# A helical minibinder against a Tenacibaculum glyoxalase

A lone tryptophan marks this site on a glyoxalase from Tenacibaculum, the only aromatic side chain on a mostly helical surface of basic, polar and aliphatic residues.

Target sequence: MISKKDIRPELNLSSLTPDENFQNKVLRPILKLQHDILILTFKNWSTKQKIKLTDINKDNFRELLEKSFSRNIVIRNLILGITIGQFTSEEFLVYQKNASEYNRRIFTMAKQRLFDSFDEIKKDNNS

Starting binder, 63 residues: MELLINMLKDNIEQLILTIKSYEYVTKELGLNSEEIREEYKEQIKEIINMIIEVIEDIIEELS

Backbone model:
Amino acid sequence: MISKKDIRPELNLSSLTPDENFQNKVLRPILKLQHDILILTFKNWSTKQKIKLTDINKDNFRELLEKSFSRNIVIRNLILGITIGQFTSEEFLVYQKNASEYNRRIFTMAKQRLFDSFDEIKKDNNS
Amino acid sequence: MELLINMLKDNIEQLILTIKSYEYVTKELGLNSEEIREEYKEQIKEIINMIIEVIEDIIEELS
Repeated sequence: MISKKDIRPELNLSSLTPDENFQNKVLRPILKLQHDILILTFKNWSTKQKIKLTDINKDNFRELLEKSFSRNIVIRNLILGITIGQFTSEEFLVYQKNASEYNRRIFTMAKQRLFDSFDEIKKDNNS
Repeated sequence: MELLINMLKDNIEQLILTIKSYEYVTKELGLNSEEIREEYKEQIKEIINMIIEVIEDIIEELS
């Protein structure tokens, strides 16, 4: 069979759908830009829900993230606002044509970014 | 359990606000296009689905 180089998916460069292209060129950069605000927003939301993040372990944090984004409209709308607020008008028009799919992608990437920041979230409040 | 109750409260408050917004926009402002109605229906369905999921989680916590 052909080498791993031949089966390695370089497909992201040449086979990206319009939705994957928007995700990678618009959504990911914005979520990276908004990293600090994303964390602060989630921490503030958690405080309003009376959740003690300082005592949470990683498995419970993963469960918290999944339930928060699937069960609470307020945190979902806050994360959407943080992301959409950084769009140009042109980007908003693109988003608008497939908002349901782009929302799902935003939530998935936001959850992963928060999960990857677990240690930062636990330690950050009192610097 | 307290987390689930708080999340349920948030969802219910948002549902009520969305329904009131729909009535205001369509009746007071007279903006009653098909696009506006469909947008509100989609928002309401999403919130209702989240309410149902939270209630199911509450029931599971009782067992």

On binder helix 1, M7 lies against target W45, while N6, D10 and N11 supply hydrogen bonds. Helix 2 covers target R71 and I73 and pairs acidic side chains with K67, R71 and R76. All structures and outcomes here are computed, and none has been confirmed by experiment.

Substitutions always refer to the binder. Each variant is compared with the baseline, the best design up to that point.

## D10L/N11E

D10L/N11E scores below the starting design. Binder D10 originally hydrogen-bonds to target Q49 and N72, and N11 to the backbone of target R71 and I73. The variant cannot be placed reliably, but leucine cannot make those side-chain bonds, and glutamate may be too long for the backbone site.

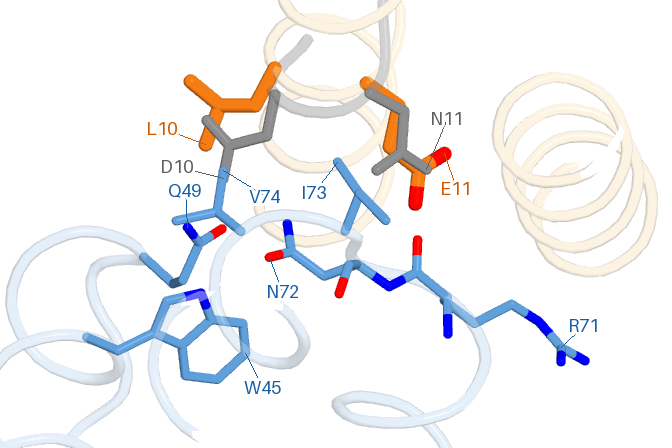
D10L/N11E laid onto the earlier pose near target Q49, R71, N72 and I73, with old side chains gray, new ones orange and target residues blue. Here and below, any dashes link polar atoms that lie close in one sampled model; only those that persist from model to model count as bonds in the text.

## I47F/M50N/D57S

Predicted binding is weaker with I47F/M50N/D57S. In the baseline, binder I47 and M50 share target I73, and D57 forms salt bridges with target K67 and R71. No dependable pose emerges; lost nonpolar packing, lost charge or crowding by the ring could each contribute.

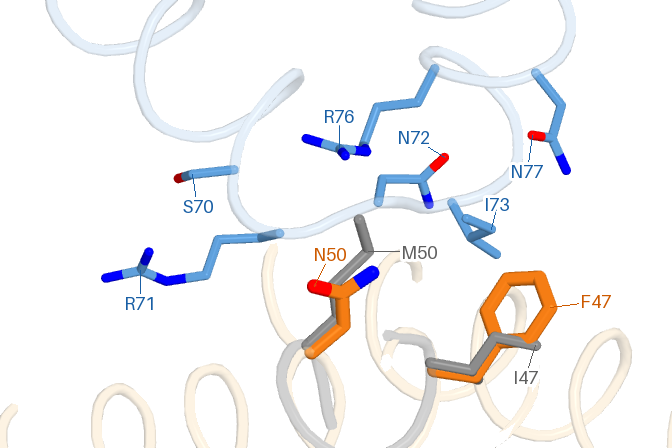
M50N and I47F laid onto the earlier pose, beside target N72, I73 and R76.

## N6W/D10Q/V54M

N6W/D10Q/V54M is expected to be a weaker binder. Binder N6 and D10 both hydrogen-bond to target Q49 beforehand, and V54 rests on target R71. All three replacements are larger and may disturb that fit, though the new arrangement is uncertain.

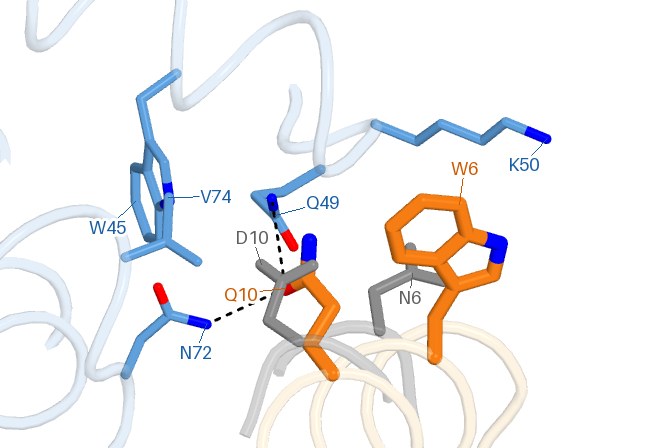
D10Q and N6W with target W45, Q49, K50 and N72.

## M7F

M7F scores far above the starting design. Methionine touches target W45, R71 and N72; phenylalanine keeps these partners and also reaches Q49, K67 and S68. A broad, rigid ring probably fills the space beside the target tryptophan better than a flexible chain does. M7F becomes the baseline.

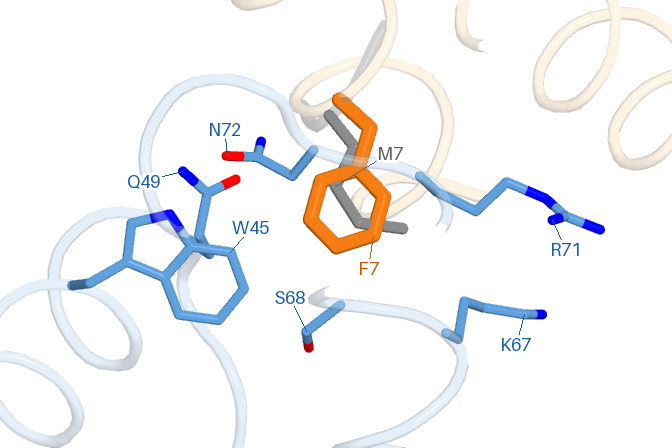
M7F among target W45, Q49, K67, S68, R71 and N72.

## D10L/M50W

With D10L/M50W, predicted binding is sharply reduced. Leucine removes the hydrogen-bonding group of binder D10, while tryptophan may be too bulky where M50 fits against target R71, I73 and R76. Without a trustworthy pose, both explanations remain tentative.

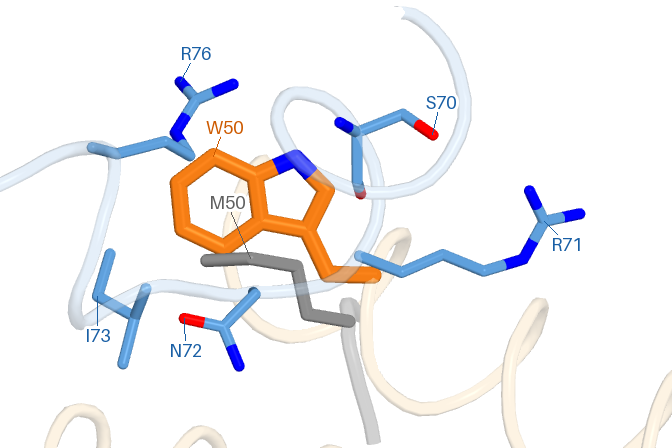
M50W beside target R71, I73 and R76.

## L31K/M50L/E53K

Predicted binding is improved by L31K/M50L/E53K, and all three substitutions carry forward. Binder L50 keeps methionine's contacts with target R71, I73 and R76, perhaps with less flexibility to lose on binding. Position 31 has no consistent target contact in either form.

Binder K53 still lies along target R71, but trades a salt bridge for a nearby like charge, and F7 loses its contact with target K67. The contacts therefore do not explain the gain.

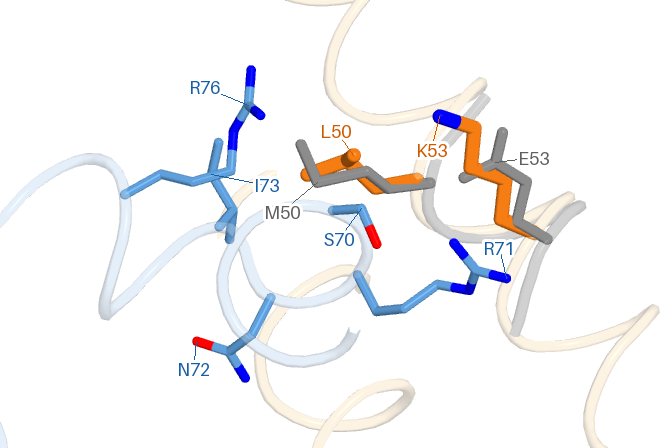
M50L and E53K near target R71, I73 and R76.

## N11D

N11D leaves predicted binding essentially unchanged. Aspartate keeps the hydrogen bond to the backbone of target I73, but loses the bond to R71 and the packing against I73. Its similar size and the surviving bond may be enough. The baseline retains N11.

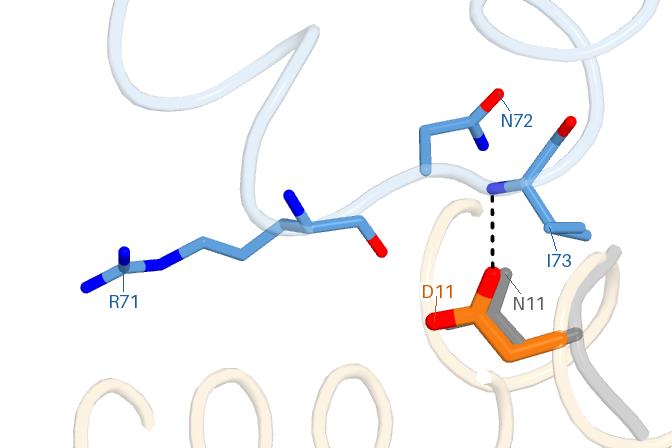
N11D next to target R71, N72 and I73.

## F7S/E46Q/D57R

F7S/E46Q/D57R scores far below the baseline. It removes the ring beside target W45 and the acids that pair with target R76, K67 and R71. The complex is poorly defined, but lost packing and an arginine facing basic residues are plausible causes.

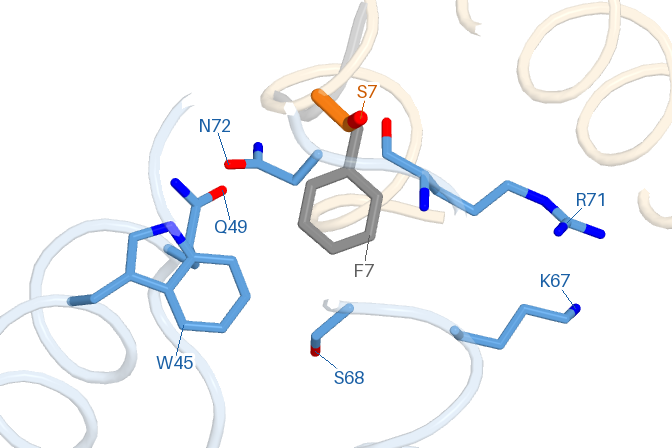
F7S laid onto the earlier pose among target W45, Q49, S68 and N72.

## D10N

D10N scores about level with the baseline, which keeps D10. Asparagine preserves the hydrogen bonds to target Q49 and N72 and the packing against V74. This suggests that the position depends on a short polar side chain more than on negative charge.

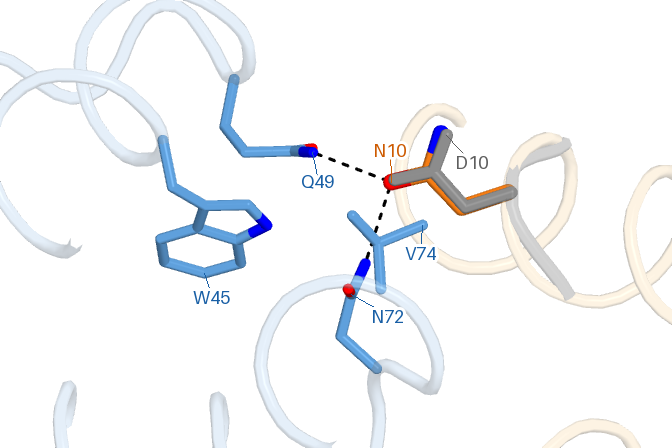
D10N with target W45, Q49, N72 and V74.

## N11Y

Predicted binding is much weaker with N11Y alone. Binder N11 sits close enough to hydrogen-bond to the backbone of target R71 and I73. Tyrosine yields no reliable pose, probably because its ring cannot fit where the chains approach so closely.

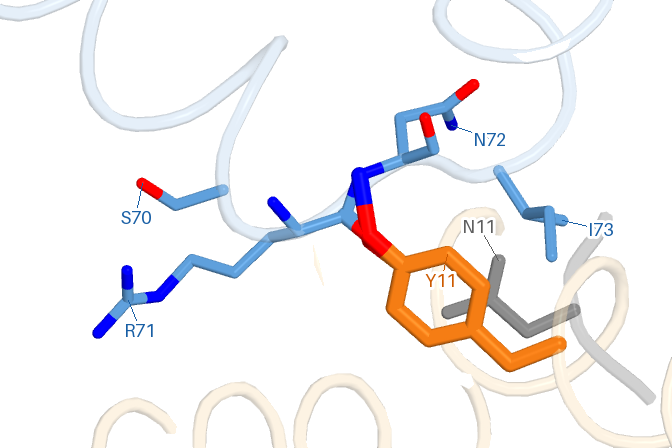
N11Y beside target S70, R71, N72 and I73.

## L50F/K53W

L50F/K53W is expected to be a much weaker binder. Both original side chains lie against target R71, and binder L50 also meets target I73 and R76. Two aromatics a helical turn apart may overcrowd this patch, although their placement is unresolved and neither is tested alone.

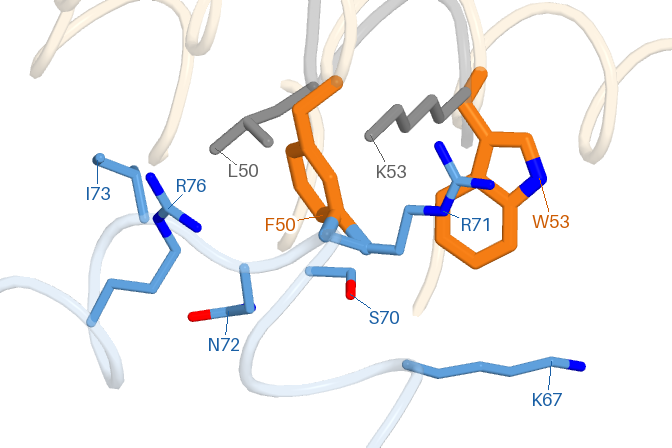
L50F/K53W near target K67, R71, I73 and R76.

## F7Y/N11L

F7Y/N11L greatly reduces predicted binding. Tyrosine adds a hydroxyl to the closely surrounded ring beside target W45, and leucine cannot reproduce binder N11's hydrogen bonds to the target backbone. Either could be costly, and there is no credible pose to distinguish them.

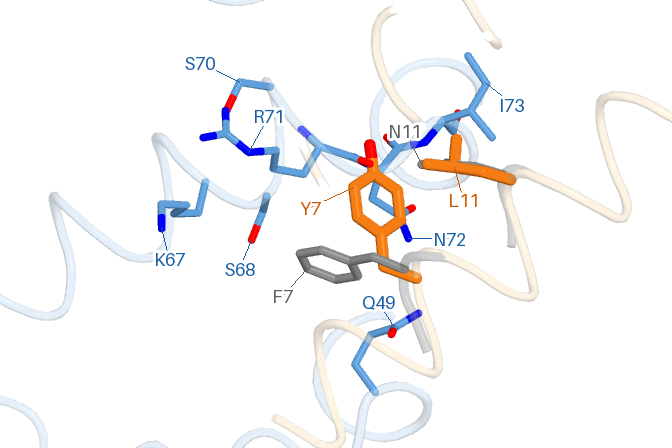
F7Y/N11L laid onto the earlier pose, with target Q49, R71, N72 and I73.

## L4E/L17K

L4E/L17K is expected to be a stronger binder and becomes the baseline. Neither leucine contacts the target consistently. Binder E4 now forms a salt bridge with target K67, K17 gains no steady partner, and N11 loses its packing against target I73. The new charge pair is a plausible benefit, but its effect cannot be separated from that of L17K.

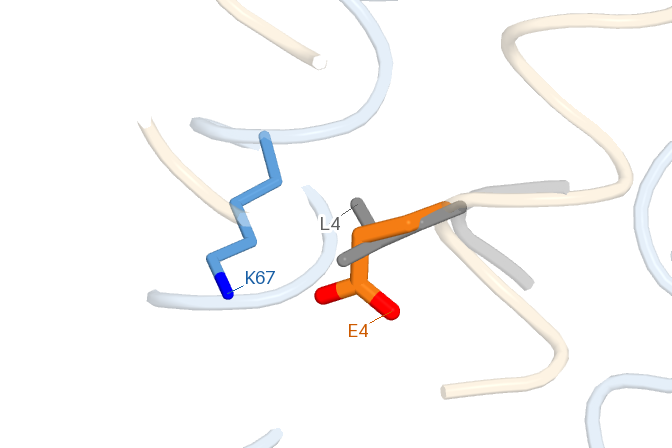
L4E with target K67.

## F7S/K53L/E60K

F7S/K53L/E60K scores below the baseline. Binder S7 touches and hydrogen-bonds to target N72 but gives up the ring's other partners, including W45, and L3 loses target I51. Binder L53 stays against target R71, while position 60 has no lasting contact either way. The emptied space may outweigh the packing gained by binder N11 and D57.

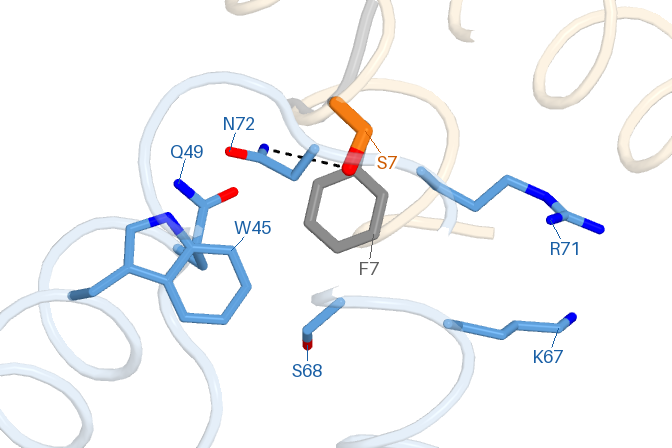
F7S among target W45, Q49, K67, S68, R71 and N72.

## F7W/D10N/L50H

Predicted binding is far weaker for F7W/D10N/L50H. Binder W7 keeps the ring's partners and adds a hydrogen bond to target Q49, N10 preserves the aspartate's contacts, and H50 adds bonds to target R76 and the backbone of S70 and R71.

Binder E4 loses its salt bridge, but the contacts otherwise hardly explain so large a drop. Since D10N alone is neutral, the larger ring at 7 or the cost of burying a polar histidine may be responsible.

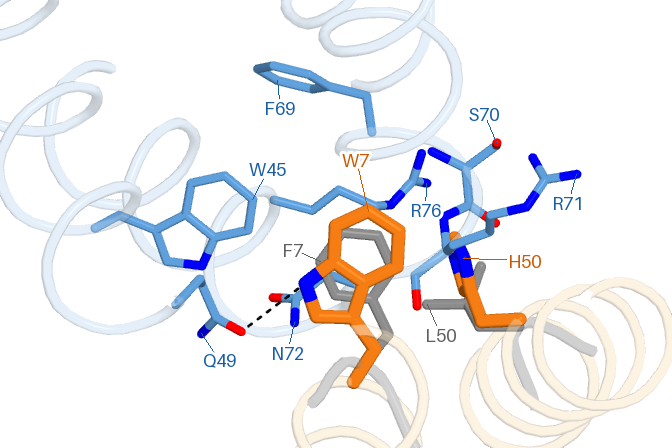
F7W and L50H with target W45, Q49, S70, R71 and R76.

## D10G

D10G reduces predicted binding. Glycine loses the hydrogen bonds to target Q49 and N72 and only grazes I73 and V74. Together with the tolerance of asparagine, this suggests that those bonds matter, though glycine may also destabilize helix 1.

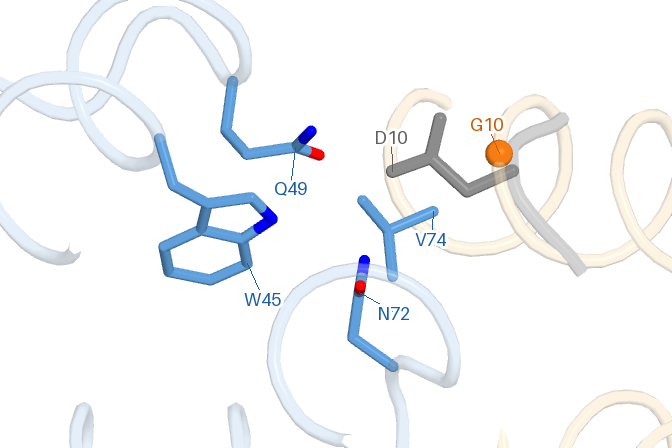
D10G near target W45, Q49, N72 and V74.

## F7N/K53D/V54T

F7N/K53D/V54T scores far below the baseline. Binder N7 touches target R71 and hydrogen-bonds to N72 but no longer reaches W45. Binder D53 remains against target R71, which T54 scarcely meets, and L3 shifts from target I51 to L64 and K67. Thinner nonpolar packing on both helices is a likely cause.

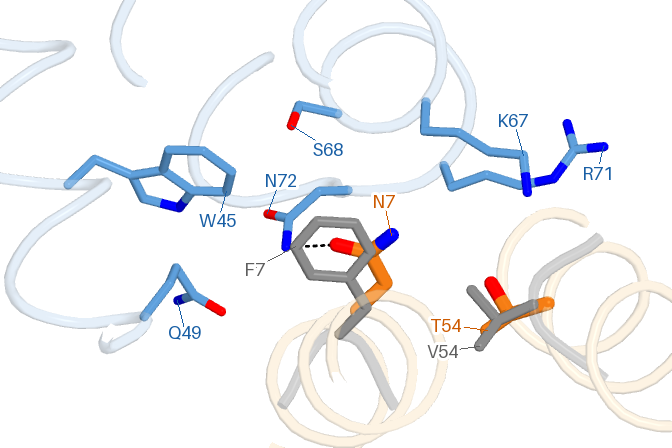
F7N and V54T beside target W45, K67, R71 and N72.

## The combined design: L4E/M7F/L17K/L31K/M50L/E53K

The best design overall has this sequence: MELEINFLKDNIEQLIKTIKSYEYVTKELGKNSEEIREEYKEQIKEIINLIIKVIEDIIEELS

It scores far above the starting design, and its interface is modelled with confidence.

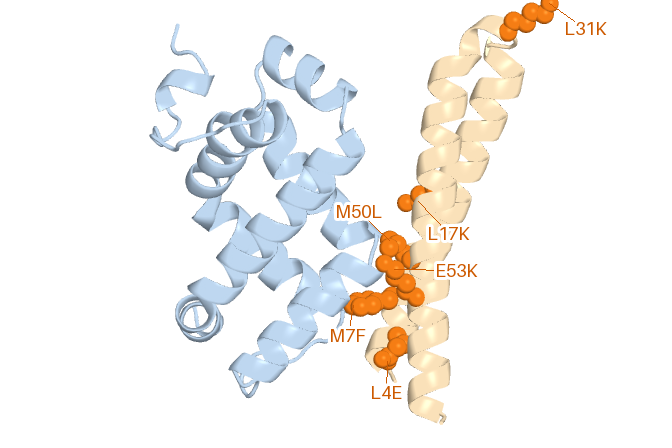
The whole final complex, with the target pale blue, the binder pale orange and side chains that differ from the start as orange spheres.

The predictions most clearly favor phenylalanine at binder position 7, beside target W45. Variants with serine, asparagine, tyrosine or tryptophan there all fare worse, though each carries other substitutions. Positions 10 and 11 favor short hydrogen-bonding side chains, either aspartate or asparagine, facing target Q49 and N72 and the backbone around I73.

On helix 2, the favored design covers target I73 and R71 with aliphatic I47, L50 and V54. Around them, binder E4, E46 and D57 pair with target K67, R76 and R71, respectively, although their individual value is untested and position 53 does not appear to need an acid. The predictions argue against glycine at 10, a bulky ring at 11 and, less certainly, aromatic or polar side chains at 50. They favor keeping a close nonpolar fit, even where a replacement offers extra hydrogen bonds.